The target was a DUF86 domain-containing protein from Anaerolineae, and the sequence used may represent just one domain of it.

Target sequence: MNERDKTRLADMLDAARTAVAFTVGRTRESLDSDLMFTFAAVRAIEIVGEAAAQVSQPAREQLNHIPWHNIIGMRNRIVHEYMNVDNDIVWEVLTRNLPFLIRQLEKFNSETDDIEPS

The site lay mainly across helices and extended onto neighbouring loops. The starting design was a 92-residue minibinder that met it with two helices of its own.

Starting binder: GAEERLERLQALQFEFAALSERFRRLRREAEDAGDEARLRRVAALRRPPSRISEEVAGHAEDVKSGRGEFTERDNRELRRLVEDFRDRLRRV

Predicted complex (target, then binder):
Amino acid sequence: MNERDKTRLADMLDAARTAVAFTVGRTRESLDSDLMFTFAAVRAIEIVGEAAAQVSQPAREQLNHIPWHNIIGMRNRIVHEYMNVDNDIVWEVLTRNLPFLIRQLEKFNSETDDIEPS
Amino acid sequence: GAEERLERLQALQFEFAALSERFRRLRREAEDAGDEARLRRVAALRRPPSRISEEVAGHAEDVKSGRGEFTERDNRELRRLVEDFRDRLRRV
């Protein structure tokens, strides 16, 4: 796995962690009433998708438990025509898809940390 | 109280998110310019944002699950990490 792939994976993990952490103390309805939260969540999802799209095919095959097509396409699922955001889907991404992604990336990091000198 | 402590954690989360955006922008600029020296400095700065994101996620989960509180000491320690990252980022 090359350094550019590692950078993109780190971006995915950091953005996903940030997005999920924002949900603490919030509910699905917070997306309708707290614009700062909604913008931050949507931006984090965009970052995850953009970084995932730049991960090489060999790296995606090495991390084949990650649903790359779904992760890359998350932004398109959230934005309807004319830039309308579907907050039900945003909440599902924050509470299901991103926690799963975090677990897969953390598992991979722990496995490669065993190999790399510190 | 607990609500005030959660608000402090959230404020650090927003600050870190803004710094992370700046970091990614500076990295993109160095890549576009082919600035190898700057790219090396960016690469050397990879660990602070990963550490901060991990710490934020851990504190958030502890609060959500009731396993811990975001204490004044926790806030001071996380703020130090965020401020150090900001300072180092200025030198990129």

One end of the target's site was largely nonpolar, formed by A21, F22, M36 and the loop residue V24. The rest was rich in charge, with R8, D11, D14, R17 and R43 on the helices and E116 in the C-terminal tail. Each step made one substitution in the parent, meaning the best design so far, and was judged against it. All structures and changes in binding described here were predicted by computation, and none was measured.

## Step 1: A17K

Relative to the parent, A17K made the design a far poorer predicted binder. The binder's A17, on helix 1, had only grazed the target's T18. The lysine variant could not be placed on the target with confidence, so it offered no new contacts to interpret. A long, charged side chain may simply not have fitted where a methyl group had been. The alanine was kept.

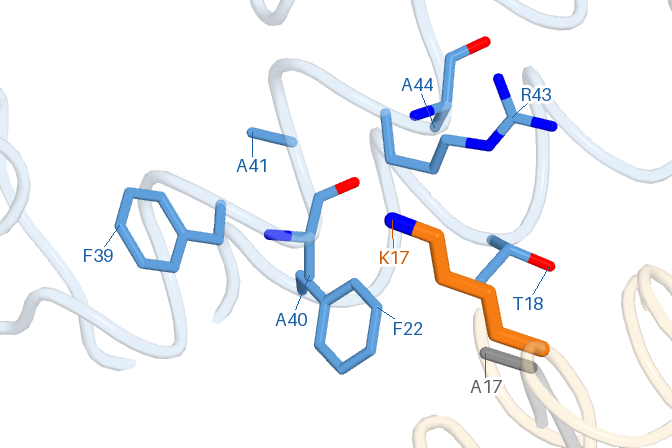
A17K laid onto the parent's pose near the target's T18, F22, A40 and R43, with the old side chain in gray, the new one in orange and target residues in blue. Throughout, dashed lines are the polar contacts of just the one model drawn; the discussion ignores those that don't recur across predictions.

## Step 2: E31W

With E31W in the binder, predicted binding went down sharply. E31, on helix 1, had formed a salt bridge with the target's R8. Tryptophan lay against the target's R4 instead, and far along the interface the binder's K64 lost touch with the target's V24. An aromatic ring can stack on an arginine, but here that seemed a poor exchange for a pair of opposite charges. The parent was unchanged.

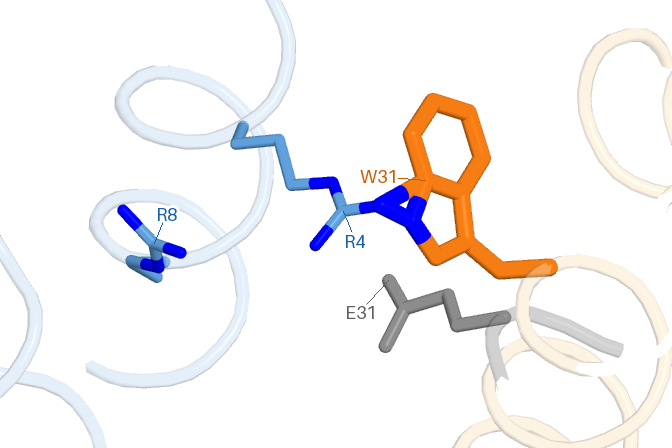
E31W with the target's R4 and R8.

## Step 3: S50D

Predicted affinity was severely compromised by S50D. The binder's S50, on helix 2, had made only glancing contact with the target's D14 and R17. Aspartate brushed the target's A10 and R17 without forming a salt bridge, and the contact between binder K64 and target V24 was lost here too. A larger, negatively charged side chain was probably unwelcome so near the target's acidic D14. Serine stayed.

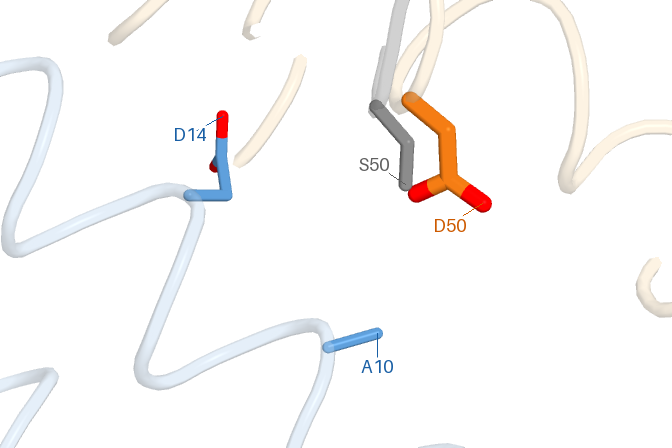
S50D with the target's A10 and D14.

## Step 4: F14A

When introduced into the binder, F14A greatly impaired predicted binding. The ring of F14, on helix 1, had packed against the target's F22 and M36, whereas alanine could scarcely reach F22. The binder's A17 picked up a contact with F22, but this was evidently no replacement. Burying nonpolar surface is a major driving force for association, and removing the ring probably left this patch poorly covered. The substitution was dropped.

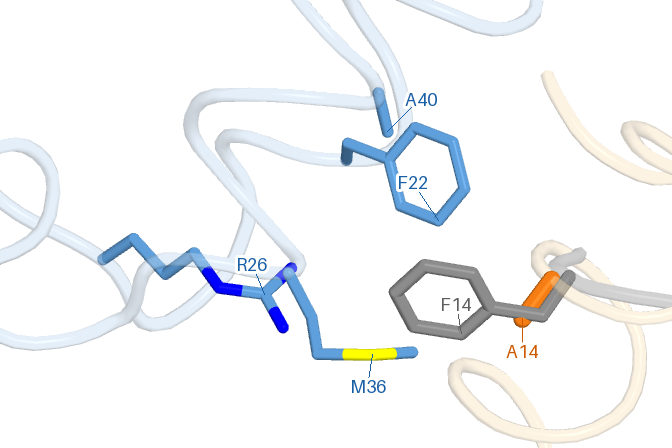
F14A with the target's F22, R26, M36 and A40.

## Step 5: K64V

Compared with the parent, K64V gave a poorer predicted binder. Lysine and valine at this helix 2 position both touched the target's V24, so the differences lay elsewhere. The binder's S50 gained a hydrogen bond to the target's D14, but its A57, A60 and V63 lost their contacts with the target's R17, A21 and V24, respectively. Valine is short, branched and less comfortable in a helix than lysine, and it may have changed how this stretch lay on the target. K64 was retained.

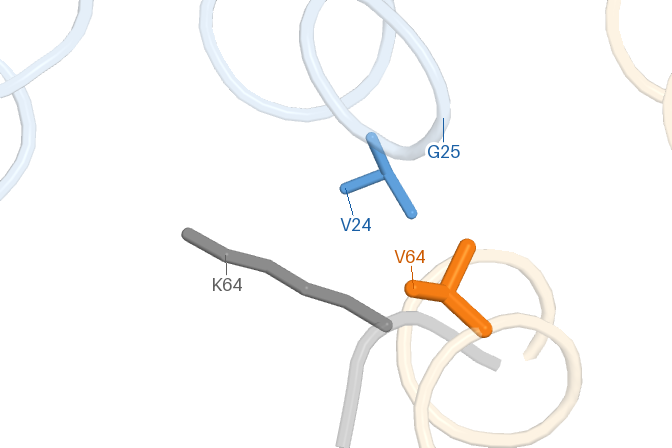
K64V with the target's V24 and G25.

## Step 6: P49N

With P49N, predicted binding went up. The binder's P49, on helix 2, had hardly reached the target's D14, while asparagine formed a hydrogen bond with it. An amide side chain can donate to a carboxylate, which proline cannot do, and replacing proline also restores a backbone NH to the helix.

Other contacts moved as well. The binder's F14 added packing against the target's F37 and A40, and its A17 met the target's F22. Meanwhile, binder Q13 stopped packing on target A21, and binder S53 lost hydrogen bonds to target D14 and R17. The gain may therefore have reflected both the new bond and a small resettling of the interface. This design became the parent.

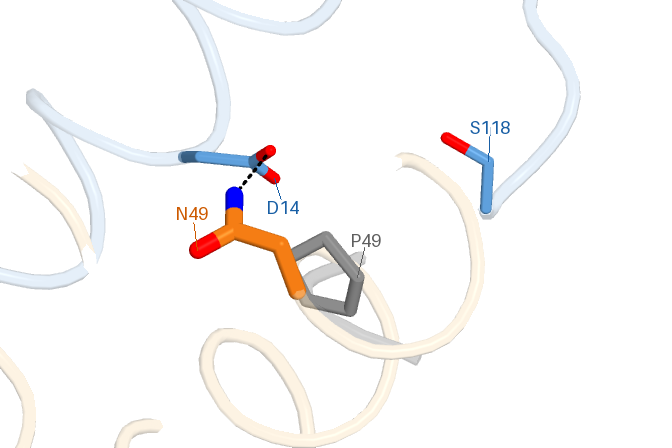
P49N with the target's D14 and S118.

## Step 7: E54W

For E54W, predicted affinity was badly compromised. The binder's E54, on helix 2, had rested against the target's R17, and tryptophan did the same, so the contacts did not explain the loss. A broad, rigid ring may have suited this charged surroundings less well than a flexible polar side chain. The tryptophan was not carried forward.

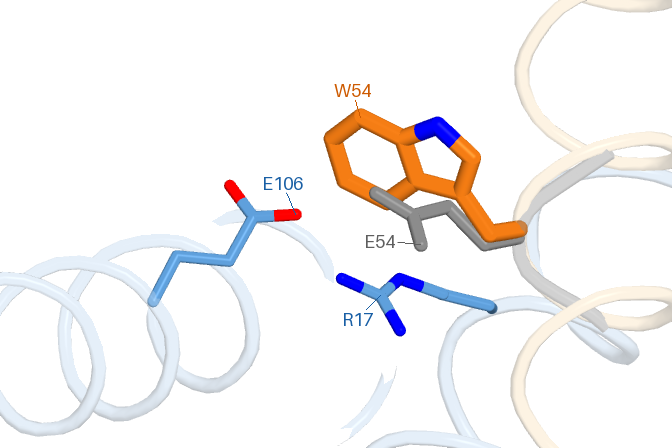
E54W with the target's R17 and E106.

## Step 8: S50T

Introducing S50T impaired predicted binding. In the current parent, the binder's S50 formed a hydrogen bond with the target's D14. Threonine preserved it, and the binder's E54 even gained a salt bridge to the target's R17, so the contacts gave no clear reason for the decline. Threonine adds only a methyl group, but it branches next to the backbone. Together with the aspartate result, this suggested little tolerance for anything larger than serine, which remained in place.

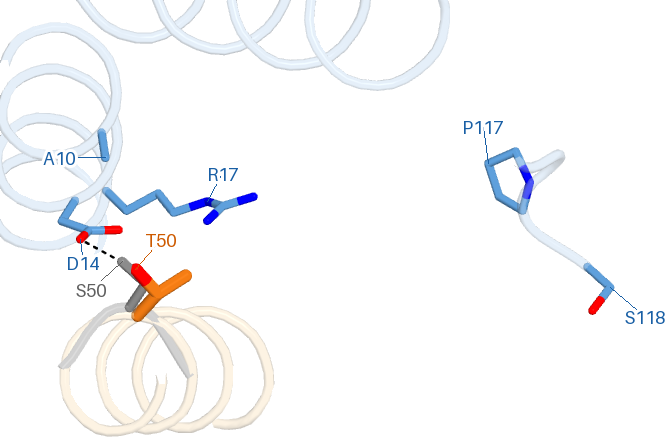
S50T with the target's A10, D14, R17, P117 and S118.

## Step 9: E54R

Relative to the parent, E54R made the design a better predicted binder. Like the glutamate before it, the binder's R54 packed against the target's R17, but it also reached the target's E116 and formed a salt bridge. This brought two arginines close together, which can look unfavorable on charge alone. Their flat guanidinium groups can lie side by side, however, especially with an acid nearby, and the new bridge apparently outweighed any repulsion. E54R joined P49N in the parent.

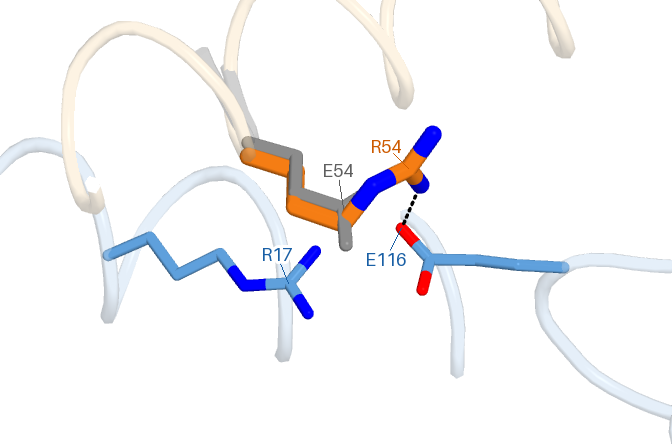
E54R with the target's R17 and E116.

## Step 10: R27K

With R27K, predicted binding fell steeply. The binder's R27, on helix 1, had packed on the target's T7 and formed a salt bridge with D11, while lying near the like-charged R8. Lysine kept the bridge and made a hydrogen bond to T7 in place of the packing. Elsewhere, binder E21 gained contact with target I47, and binder S53 lost a hydrogen bond to the backbone of target D14.

These changes hardly accounted for so large a drop. Arginine's longer reach and broad, flat tip may have mattered in addition to its charge. R27 was kept.

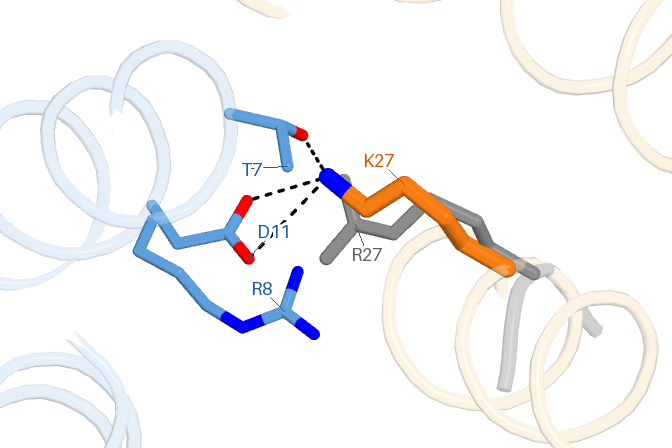
R27K with the target's T7, R8 and D11.

## Step 11: E31R

Predicted affinity was compromised by E31R. The salt bridge from the binder's E31 to the target's R8 disappeared, and arginine found no stable partner on the target. Reversing the charge would be expected to turn attraction to R8 into repulsion. Both replacements at this position had now removed the same bridge and fared worse, which pointed to a preference for an acid. Glutamate stayed.

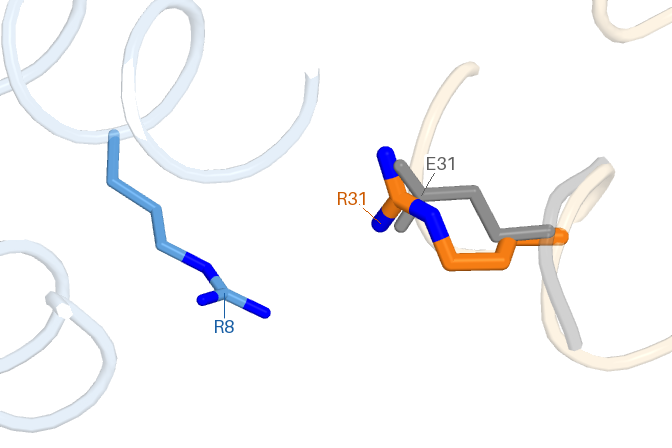
E31R with the target's R8.

## Step 12: S53E

When placed in the binder, S53E strongly impaired predicted binding. S53, on helix 2, had packed on the target's D14 and formed a hydrogen bond with its backbone. Glutamate gave up that bond and made a salt bridge with the target's R17, but it also put a negative charge beside D14.

The binder's Q10 and E21 gained contacts with the target's R26 and I47, while its A57 and K64 lost theirs with the target's R17 and V24. Crowding and repulsion near D14 probably cost more than the bridge returned. The parent kept its serine.

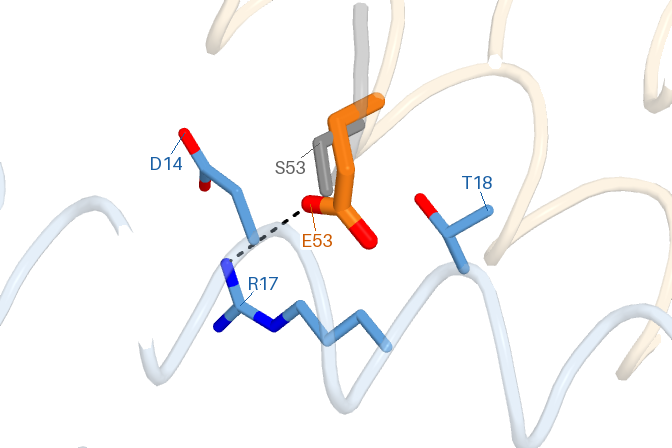
S53E with the target's D14, R17 and T18.

## Step 13: R54I

Compared with the parent, R54I gave a poorer predicted binder. Isoleucine still packed against the target's R17 and removed the clash of like charges, but it could not form the salt bridge with the target's E116. Nearby, the binder's S53 moved its hydrogen bond from the backbone of target D14 to the side chain. Every residue tried at position 54 had touched R17, but only arginine had bridged to E116, which supported that bridge as the source of its advantage. R54 was retained.

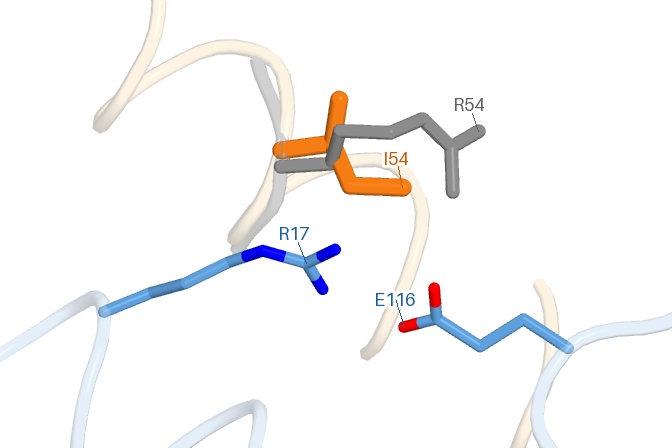
R54I with the target's R17 and E116.

## Step 14: S50Y

With S50Y, predicted binding dropped a long way. The binder's S50 had been making a hydrogen bond to the target's D14 and packing against E116. Tyrosine spread across the target's A10, D14 and E116 but lost the hydrogen bond. The binder's S53 also stopped packing on D14, and its hydrogen bond shifted from that residue's backbone to its side chain. All three larger residues tried at position 50 had done worse, consistent with a tight space best suited to a small hydroxyl side chain. Serine was kept again.

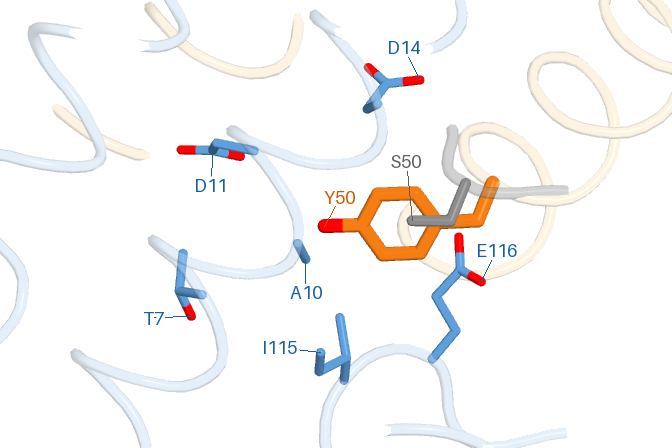
S50Y with the target's T7, A10, D11, D14, I115 and E116.

## Step 15: Q13I

Predicted affinity improved with Q13I. The binder's Q13, on helix 1, had formed a hydrogen bond with the backbone of the target's A21 and packed on F22. Isoleucine gave up the bond and packed on both residues. Further along the helix, the binder's L6 gained contacts with the target's V24 and G25, and its L9 with V24, although binder S53 lost its bond to the backbone of target D14.

A polar group must shed water to enter an interface, so a hydrogen bond is not always a net gain. On this nonpolar patch, a hydrocarbon side chain seemed the better match. Q13I was carried into the parent.

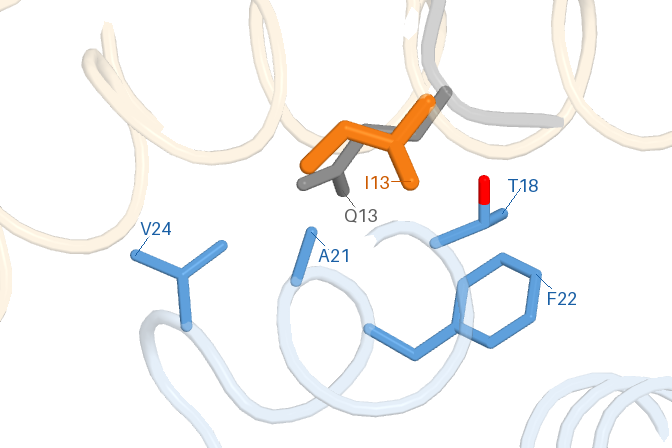
Q13I with the target's T18, A21, F22 and V24.

## Step 16: R24K

Introducing R24K severely impaired predicted binding. The binder's R24, on helix 1, had packed against the target's D11 and I47, whereas lysine touched only D11. Because the charge was unchanged, the loss probably came from shape, with the shorter, narrower lysine leaving I47 less well covered. As at position 27, lysine did not stand in for arginine, and the substitution was discarded.

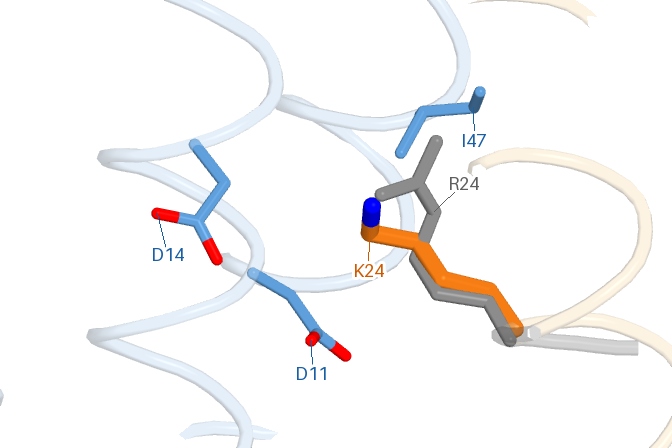
R24K with the target's D11, D14 and I47.

## Step 17: A60W

Relative to the parent, A60W made the design a much poorer predicted binder. The binder's A60, on helix 2, had sat against the target's A21 and V24. Tryptophan met the target's F22 and R26 instead, and the whole binder shifted.

The binder's L6 and L9 lost their hold on the target's V24 and G25 loop. Its R46 gained contact with the target's T7, while its R24 came near the like-charged target R43. The ring was most likely too large for the space, disturbing packing that alanine had allowed. A60 stayed.

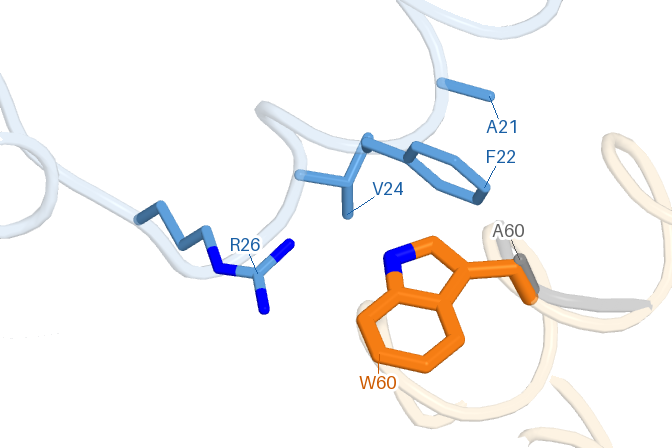
A60W, with the old binder laid onto the new pose, beside the target's A21, F22, V24 and R26.

## Step 18: S20G

With S20G, predicted binding stayed about the same. Neither serine nor glycine at this helix 1 position made a lasting contact with the target, which probably explained the tolerance. The binder's F14 lost contacts with the target's R26 and F37, and its S50 lost the hydrogen bond to target D14, without an evident net effect. The parent was left as it was.

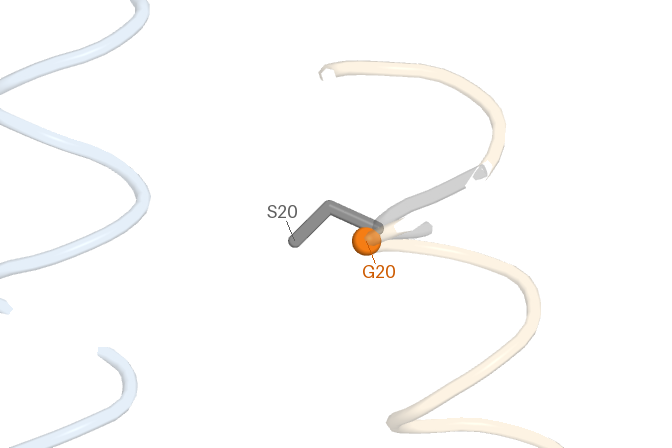
S20G, with no target residue close enough to be drawn.

## The resulting design

The best design was the one from step 15, carrying P49N, E54R and Q13I. It was predicted to bind far better than the starting design, and its interface was modelled with confidence.

Final binder: GAEERLERLQALIFEFAALSERFRRLRREAEDAGDEARLRRVAALRRPNSRISREVAGHAEDVKSGRGEFTERDNRELRRLVEDFRDRLRRV

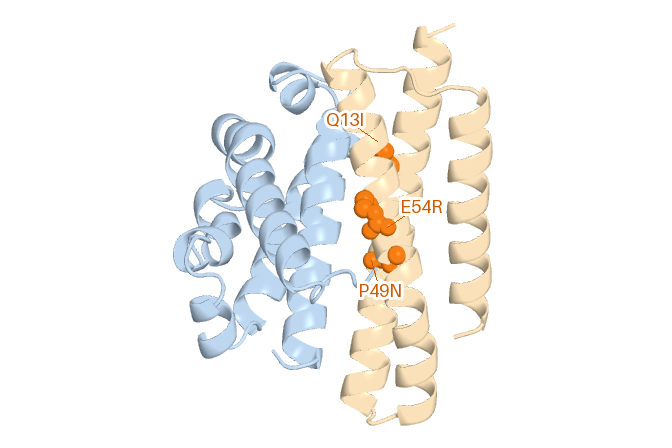
The whole final complex, with the target in pale blue, the binder in pale orange and the side chains that differ from the start as orange spheres.

## What the target wanted from a binder

At the nonpolar end of the site, the predictions favored close hydrophobic packing: isoleucine at binder position 13 against the target's A21 and F22, and phenylalanine at 14 against F22 and M36. Alanine was preferred to the larger residues tried at binder positions 17 and 60, and lysine to valine at 64. The binder's L6, L9, Q10 and V63 also met the target's V24, though they were never varied.

Around the target's D14, the predictions favored compact, neutral hydrogen-bonding residues, with asparagine at binder position 49 and serines at 50 and 53. The charged positions did best with particular side chains: arginines at binder positions 24 and 27 by the target's D11, glutamate at 31 for the target's R8, and arginine at 54 for the target's E116. The untested bridge from binder E21 to target R43 was also present in the final design.

The changes to avoid, by these predictions, were acids beside the target's D14, extra bulk where small residues sat close to the target, lysine in place of the arginines at 24 and 27, and loss of the F14 ring or of the salt bridges from positions 31 and 54.